The target was the hydrogenase maturation factor HypA from Planctomycetota: MHEVSLVRSLLNQVERLCEAHGGTAVTDVEVEIGPLSGVEPLLAREAFALLVADFGWPAAELTIEEVPLMAICQSCGAEVTVESFRFECPGCGSRSLKVTRGDQFRLLNVTLETATPMEPAS

The starting nanobody, numbered sequentially like the target, was: QVQLVESGGGLVQAGDSLRLSCAASGRTSSRWEMAWFRQAPGKEREFVAAIFWSTGATYYADSVRGRFTISKDNAKNTVNLRMNSLKSEDTAIYYCAARQAERTGNRLVLNLEYYWGQGTQVTVSS

A model of the two together, with the target as the first chain:
């Protein structure tokens, strides 16, 4: 998949969130990129810069959290940080690991500007 | 670790009212957005209403605006959904949800991860 296509899809999600929460602008977008996401951080940053003005948020900044590859051992239930793509549980030796983090490009946080929110009934 | 428990679902007639409640436990601050979502059979889970715990500010999906009211009770640590003028298309499993959301003036930081309750069934017969 092309980084431009993935970042556009993510920005469409941000736009829907902005509309649902009465936002007037998006100022910060924070994403997670893991080793198995298929996304290069530099290319994602370039794609964001290319696309963000089309959404009407030319001052929006991208924050990238590069995360480790993490899994849960299906034999013993231990949480494992997978280093050097070694898929083996350090506690019990099982190779039956389910990836839980590090295989996605995903939205973590969005910062919006809003109009004055509706105050509680006095 | 936030835990959410819904109650108040049931079978009602079209035009009736129903009140859902969500008890929240394990929250350590007022920096939460509490929300209701619903999922009809064969459909994707959809947003219904939300309230910011700190300010009491609310917002609604267009399909429920004017019929549903979300509110909070600080003393009981609960969020309620009053559903008026119920229609058959409101039939769904209703889920309480919570996520960290920090509002400072006109700035809102949304964390995209929700904690979910178990859901409560609402069935509206004609």
């Amino acid at each position: 998949m092309h980084e431009v296509s993935l970042v556009r899809s993510l920005l469409n999600q941000v736009e829907r969130l902005c509309e649902a929460h009465g936002g007037t602008a998006v100022t910060d977008v924070e994403v997670e990129i893991g080793p198995l996401s298929g996304v290069e951080p530099l290319l994602a940053r370039e794609a964001f810069a290319l696309l963000v003005a089309d959404f009407g948020w030319p001052a929006a900044e991208l924050t990238i959290e590069e995360v480790p590859l993490m899994a849960i051992c299906q034999s013993c239930g231990a949480e494992v940080t997978v280093e050097s793509f070694r898929f083996e549980c350090p506690g019990c030796g099982s190779r039956s690991l389910k990836v839980t983090r590090g295989d996605q490009f995903r939205l973590l946080n969005v910062t919006l500007e809003t109009a004055t929110p509706m105050e509680p009934a006095s | 670790q936030v835990q959410l428990v819904e109650s108040g679902g049931g079978l009602v007639q079209a035009g009736d009212s129903l009140r859902l409640s969500c008890a929240a436990s394990g929250r350590t601050s007022s920096r939460w957005e509490m929300a209701w979502f619903r999922q009809a059979p064969g459909k994707e889970r959809e947003f219904v209403a939300a309230i910011f715990w700190s300010t009491g500010a609310t917002y609604y999906a267009d399909s429920v605006r004017g019929r549903f009211t979300i509110s909070k009770d600080n003393a009981k640590n609960t969020v309620n959904l009053r559903m008026n003028s119920l229609k058959s298309e409101d039939t769904a499993i209703y889920y309480c949800a919570a996520r960290q959301a920090e509002r400072t003036g006109n700035r809102l930081v949304l964390n995209l991860e929700y904690y979910w309750g178990q859901g409560t069934q609402v069935t509206v017969s004609s």

All structures and binding effects described here were computed rather than measured.

The first trial put tyrosine in place of both Val109 and Leu110 in the binder's CDR3 loop. Val109 had touched target Thr111, while Leu110 lay against target His21 and paired backbones with target Val110. The variant was predicted to bind worse. No reliable pose emerged, leaving the cause unclear.

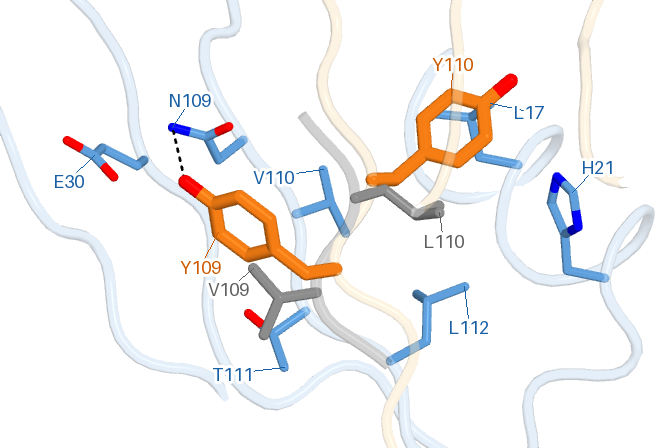
Tyrosines in place of Val109 and Leu110 near target His21 and Thr111, with old side chains gray, new ones orange and target residues blue. The close-ups each come from a single predicted structure, whose polar contacts are dashed; the text goes by what most predictions agree on, which may be fewer bonds.

The second trial placed aspartate at CDR3 Arg99, which hydrogen-bonded to target His21, and glutamine in place of Val109, beside target Thr111. Predicted binding was far worse. The complex could not be modelled confidently, though reversing the charge at 99 may have contributed.

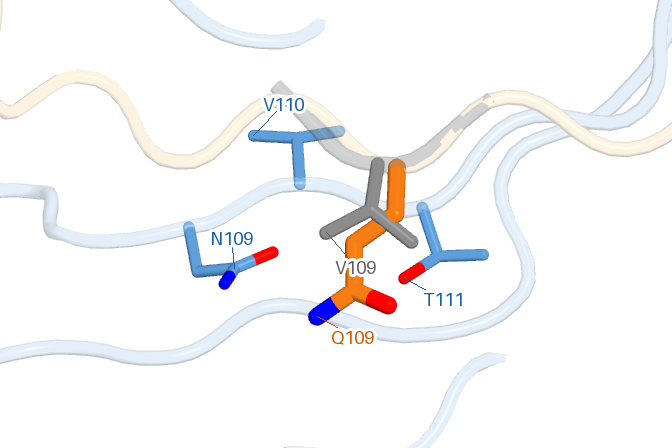
Glutamine in place of Val109, near target Asn109 and Thr111.

Next came serine in place of CDR3 Arg107 and tyrosine in place of Leu110, which had touched target Thr111 and His21, respectively. This pair was predicted to bind worse than the start. The pose was uncertain, but the repeat cast suspicion on the bulky tyrosine.

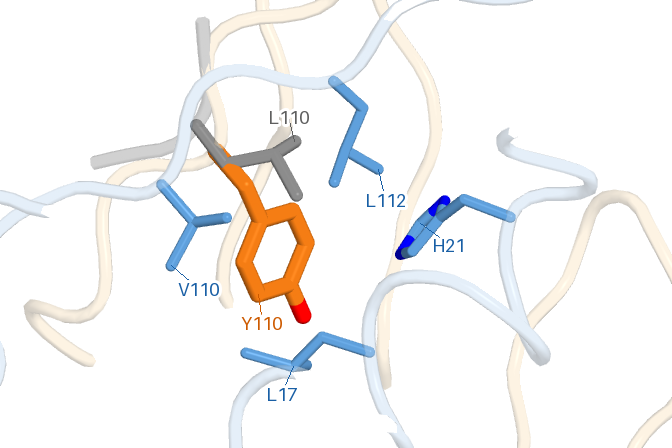
Tyrosine in place of Leu110, near target Leu17 and His21.

The fourth trial put proline in place of CDR2 Thr55, which had no lasting contact, and phenylalanine in place of CDR3 Leu112, which touched target Leu17, Leu107, Leu108 and Asn109. Predicted to bind better, this became the best design so far. Phe112 met target Gln13 and Leu107 and kept the backbone bond to target Leu108. Binder Leu110 now reached target Leu17, and Pro55 grazed target Pro120. The ring may have filled the space between helix and strand better, although neither mutation was tested alone.

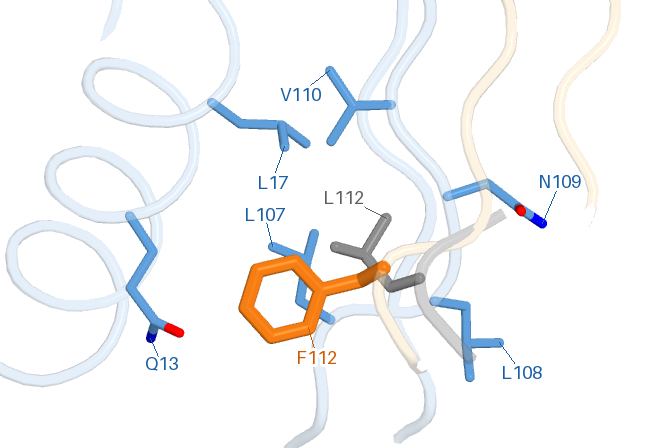
Phenylalanine in place of Leu112, near target Gln13, Leu17 and Leu107.

On that background, leucine went in place of Arg99, a hydrogen-bond partner of target His21, and tyrosine in place of Leu110, which touched target Leu17 and His21. The result was predicted to bind far worse. The pose shifted, and Leu99 made no stable contact. Tyr110 kept the leucine's partners and hydrogen-bonded to target His21, which apparently could not offset its bulk or the arginine's loss.

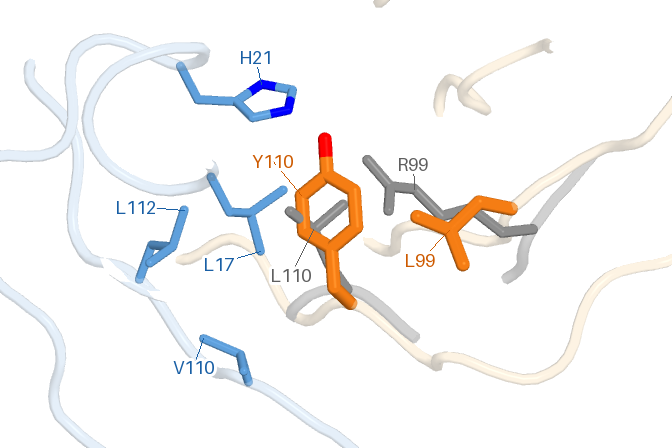
Leucine in place of Arg99 and tyrosine in place of Leu110, near target His21.

The sixth trial altered CDR2, with methionine in place of Ala57, which brushed target Met118, and leucine in place of Tyr59, which skimmed target Ala20 and His21. Predicted binding hardly changed, and neither was kept. Met57 settled against target Met118 while Leu59 stayed marginal, suggesting that these contacts mattered little.

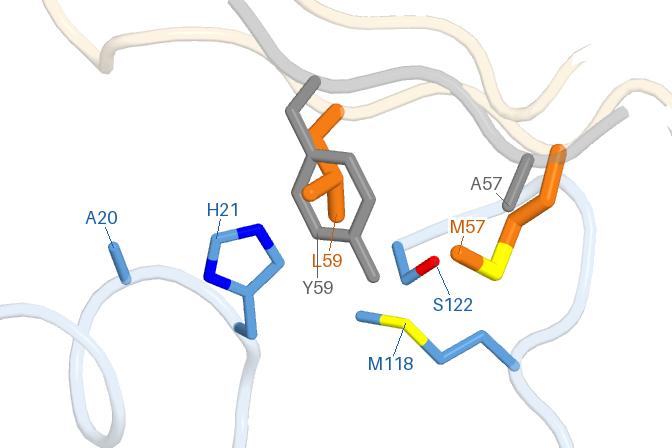
Methionine in place of Ala57 and leucine in place of Tyr59, near target Ala20, His21 and Met118.

Glycine in place of Leu110 was then paired with isoleucine in place of Phe112. The leucine had touched target Leu17 and His21, and the phenylalanine target Gln13 and Leu107. This design was predicted to bind far worse. It yielded no dependable pose, plausibly because too much hydrophobic surface had gone.

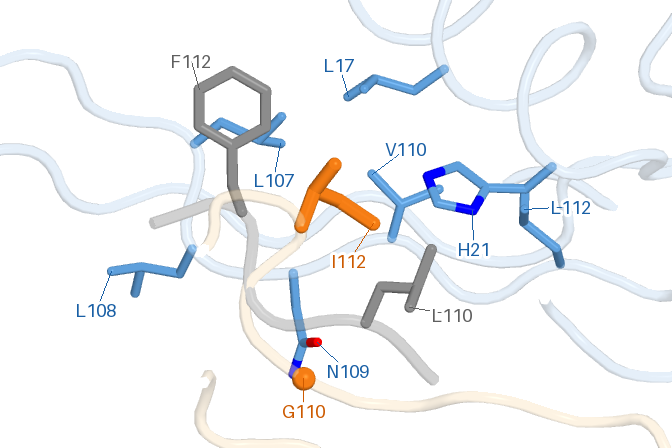
Glycine in place of Leu110 and isoleucine in place of Phe112, near target Leu17, His21 and Leu107.

The eighth trial put isoleucine in place of CDR1 Arg31, which had no regular partner, and tyrosine in place of CDR2 Phe52, which rested on target His21. It was predicted to bind far better and became the best design so far. Ile31 stayed unengaged, but Tyr52 lay against target Leu17 and Ala20. Binder Trp32 gained target Leu17 and His21, and framework Glu44 formed a salt bridge with target Lys98. Meanwhile, binder Glu33 and Arg99 lost their hydrogen bonds to target His21, and Leu110 left target Leu17. Aromatic packing on the helix may have outweighed those losses, with either mutation or both responsible.

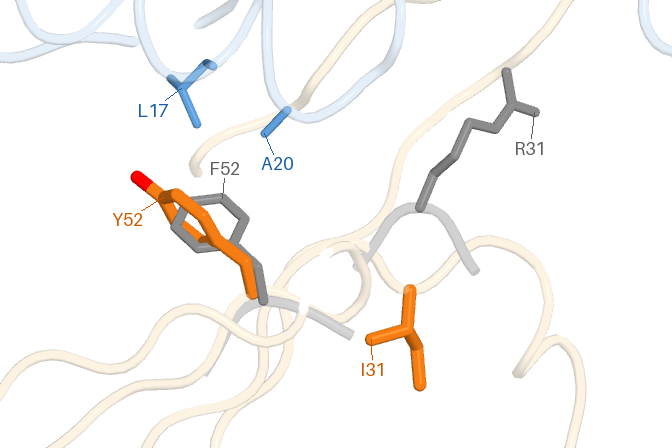
Isoleucine in place of Arg31 and tyrosine in place of Phe52, with target Leu17 and Ala20 and the old binder overlaid on the new pose.

Histidine in place of Arg107 and methionine in place of Val109 followed. Both old residues had touched target Thr111, and the valine also target Asn109. The variant was predicted to bind about as well and was set aside. His107 retained target Thr111 and Met109 only target Asn109, so these positions seemed fairly tolerant.

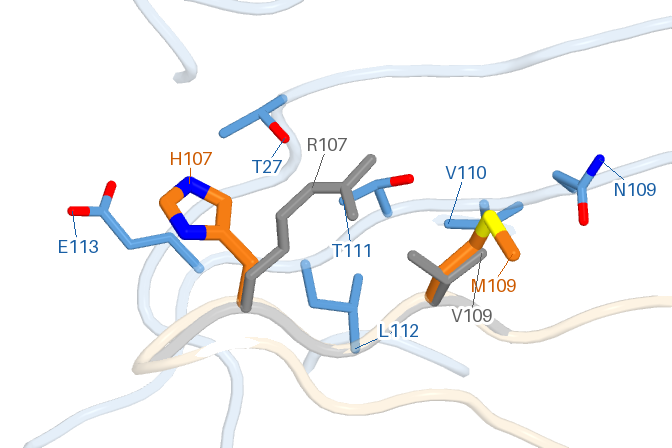
Histidine in place of Arg107 and methionine in place of Val109, near target Asn109 and Thr111.

The tenth trial put histidine in place of CDR3 Arg103, which hydrogen-bonded to target Thr114, and methionine in place of binder Leu108, which touched target Leu112 and Thr114. Predicted binding stayed level, so neither was retained. His103 lost the bond, which thus appeared dispensable, while Met108 met target His21 and preserved the backbone pairing with target Leu112.

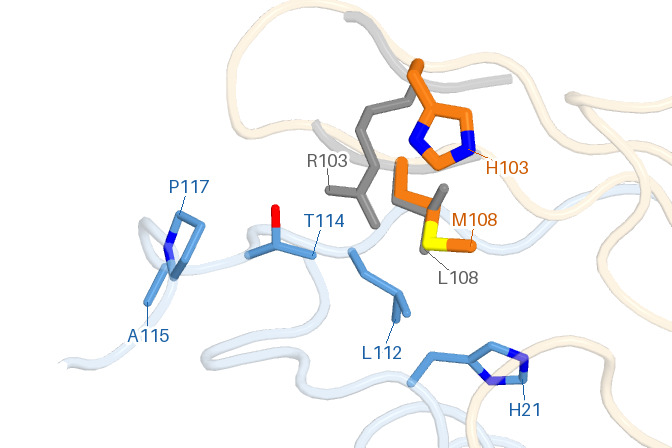
Histidine in place of Arg103 and methionine in place of Leu108, near target His21, Leu112 and Thr114.

Serine in place of binder Leu108 came next, with valine in place of Phe112. The leucine had touched target Leu112 and Thr114, and the ring target Leu17 and Leu107 through Val110. The pair was predicted to bind worse. Both positions kept their backbone bonds, but Val112 reached only target Leu107 and Leu108, and Ser108 only target Leu112. Thinner packing was the likely cost.

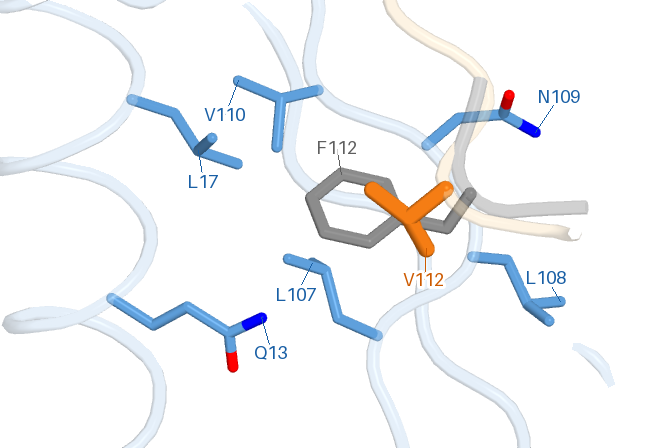
Valine in place of Phe112, near target Leu17, Leu107 and Leu108.

The twelfth trial put tyrosine in place of CDR3 Asn106, whose backbone bonded to target Thr114, and asparagine in place of Phe112, which bridged target Leu17 and the strand. Binding was predicted to be worse. Tyr106 added contacts with target Ala115 through Pro117, but Asn112 missed target Leu17, and the binder's Glu44 salt bridge vanished. Losing the hydrophobic ring at 112 probably outweighed the gains.

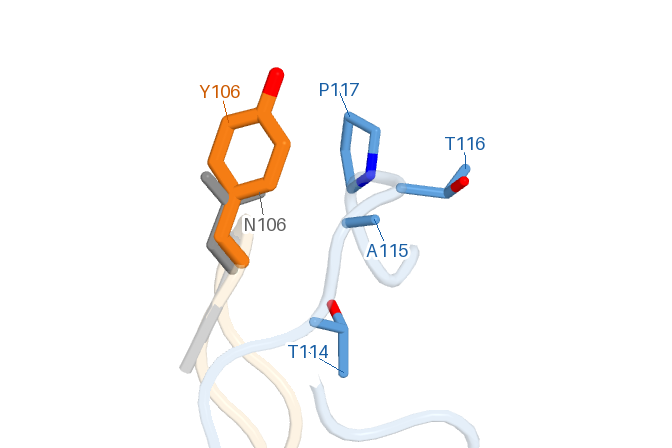
Tyrosine in place of Asn106, near target Thr114 through Pro117.

Aspartate then went in place of Pro55, which rested on target Ala20, and glycine in place of Asn106, bonded to target Thr114. Predicted to bind similarly, this design was not adopted. Asp55 only grazed target Ala20, while Gly106 kept the bonds to target Thr114, presumably because they needed only its backbone.

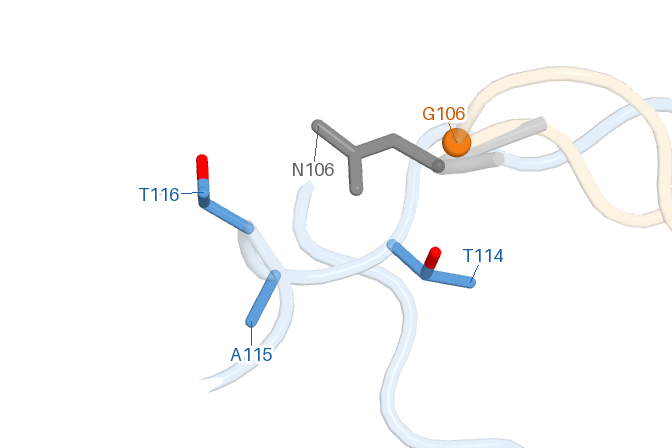
Glycine in place of Asn106, near target Thr114.

The fourteenth trial put phenylalanine in place of binder Leu108, beside target Leu112 and Thr114, and glycine in place of Leu110, against target His21. It was predicted to bind worse. Phe108 reached target Leu17 and His21, but Gly110 kept only its backbone bond, and Tyr52 lost target Leu17. The new ring apparently could not replace the missing leucine.

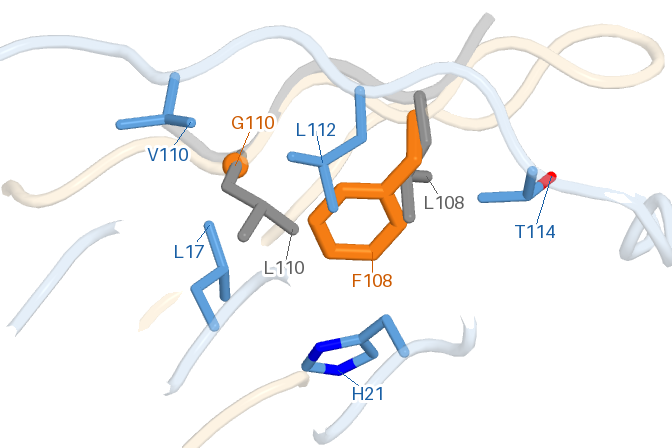
Phenylalanine in place of Leu108 and glycine in place of Leu110, near target Leu17, His21 and Leu112.

Arginine in place of Pro55, beside target Ala20, was combined with tyrosine in place of CDR3 Gly105, which brushed target Pro117. Predicted binding was essentially unchanged. Binder Arg55 and Ser54 hydrogen-bonded to the backbone of target Ala20, and Tyr105 skimmed target Thr116, Pro117 and Glu119. Such bonds may merely have replaced bonds to water.

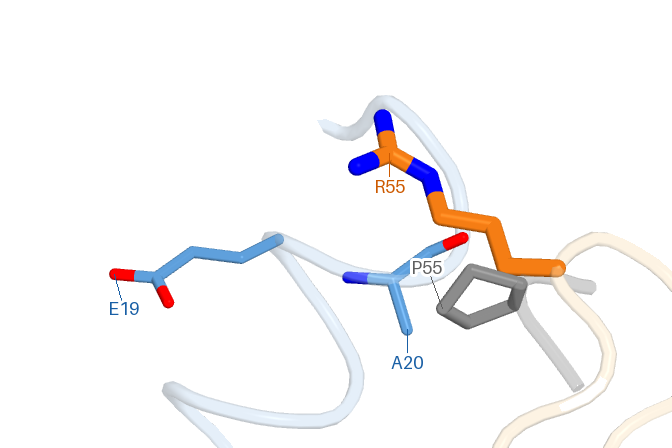
Arginine in place of Pro55, near target Glu19 and Ala20.

The best design overall came from the eighth trial, carried Ile31, Tyr52, Pro55 and Phe112, and was predicted to bind far better than the start: QVQLVESGGGLVQAGDSLRLSCAASGRTSSIWEMAWFRQAPGKEREFVAAIYWSPGATYYADSVRGRFTISKDNAKNTVNLRMNSLKSEDTAIYYCAARQAERTGNRLVLNFEYYWGQGTQVTVSS

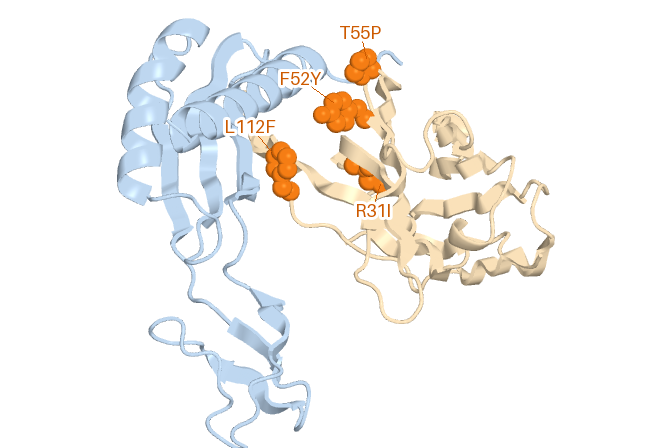
The final complex, with the target pale blue, the binder pale orange and the mutated side chains as orange spheres.

The predictions favored a CDR3 whose positions 106, 108, 110 and 112 paired backbones with target Thr114, Leu112, Val110 and Leu108, respectively. They preferred hydrophobic side chains along it: leucine or methionine at 108, leucine at 110 and phenylalanine at 112. Binder Trp32 and Tyr52 covered the target helix at Leu17, Ala20 and His21, while binder positions 55, 103, 105, 106, 107 and 109 tolerated some change. Although mutations always came in pairs, the predictions argued against glycine or tyrosine at 110, smaller or polar residues at 112, and replacing Arg99 while it bonded to target His21.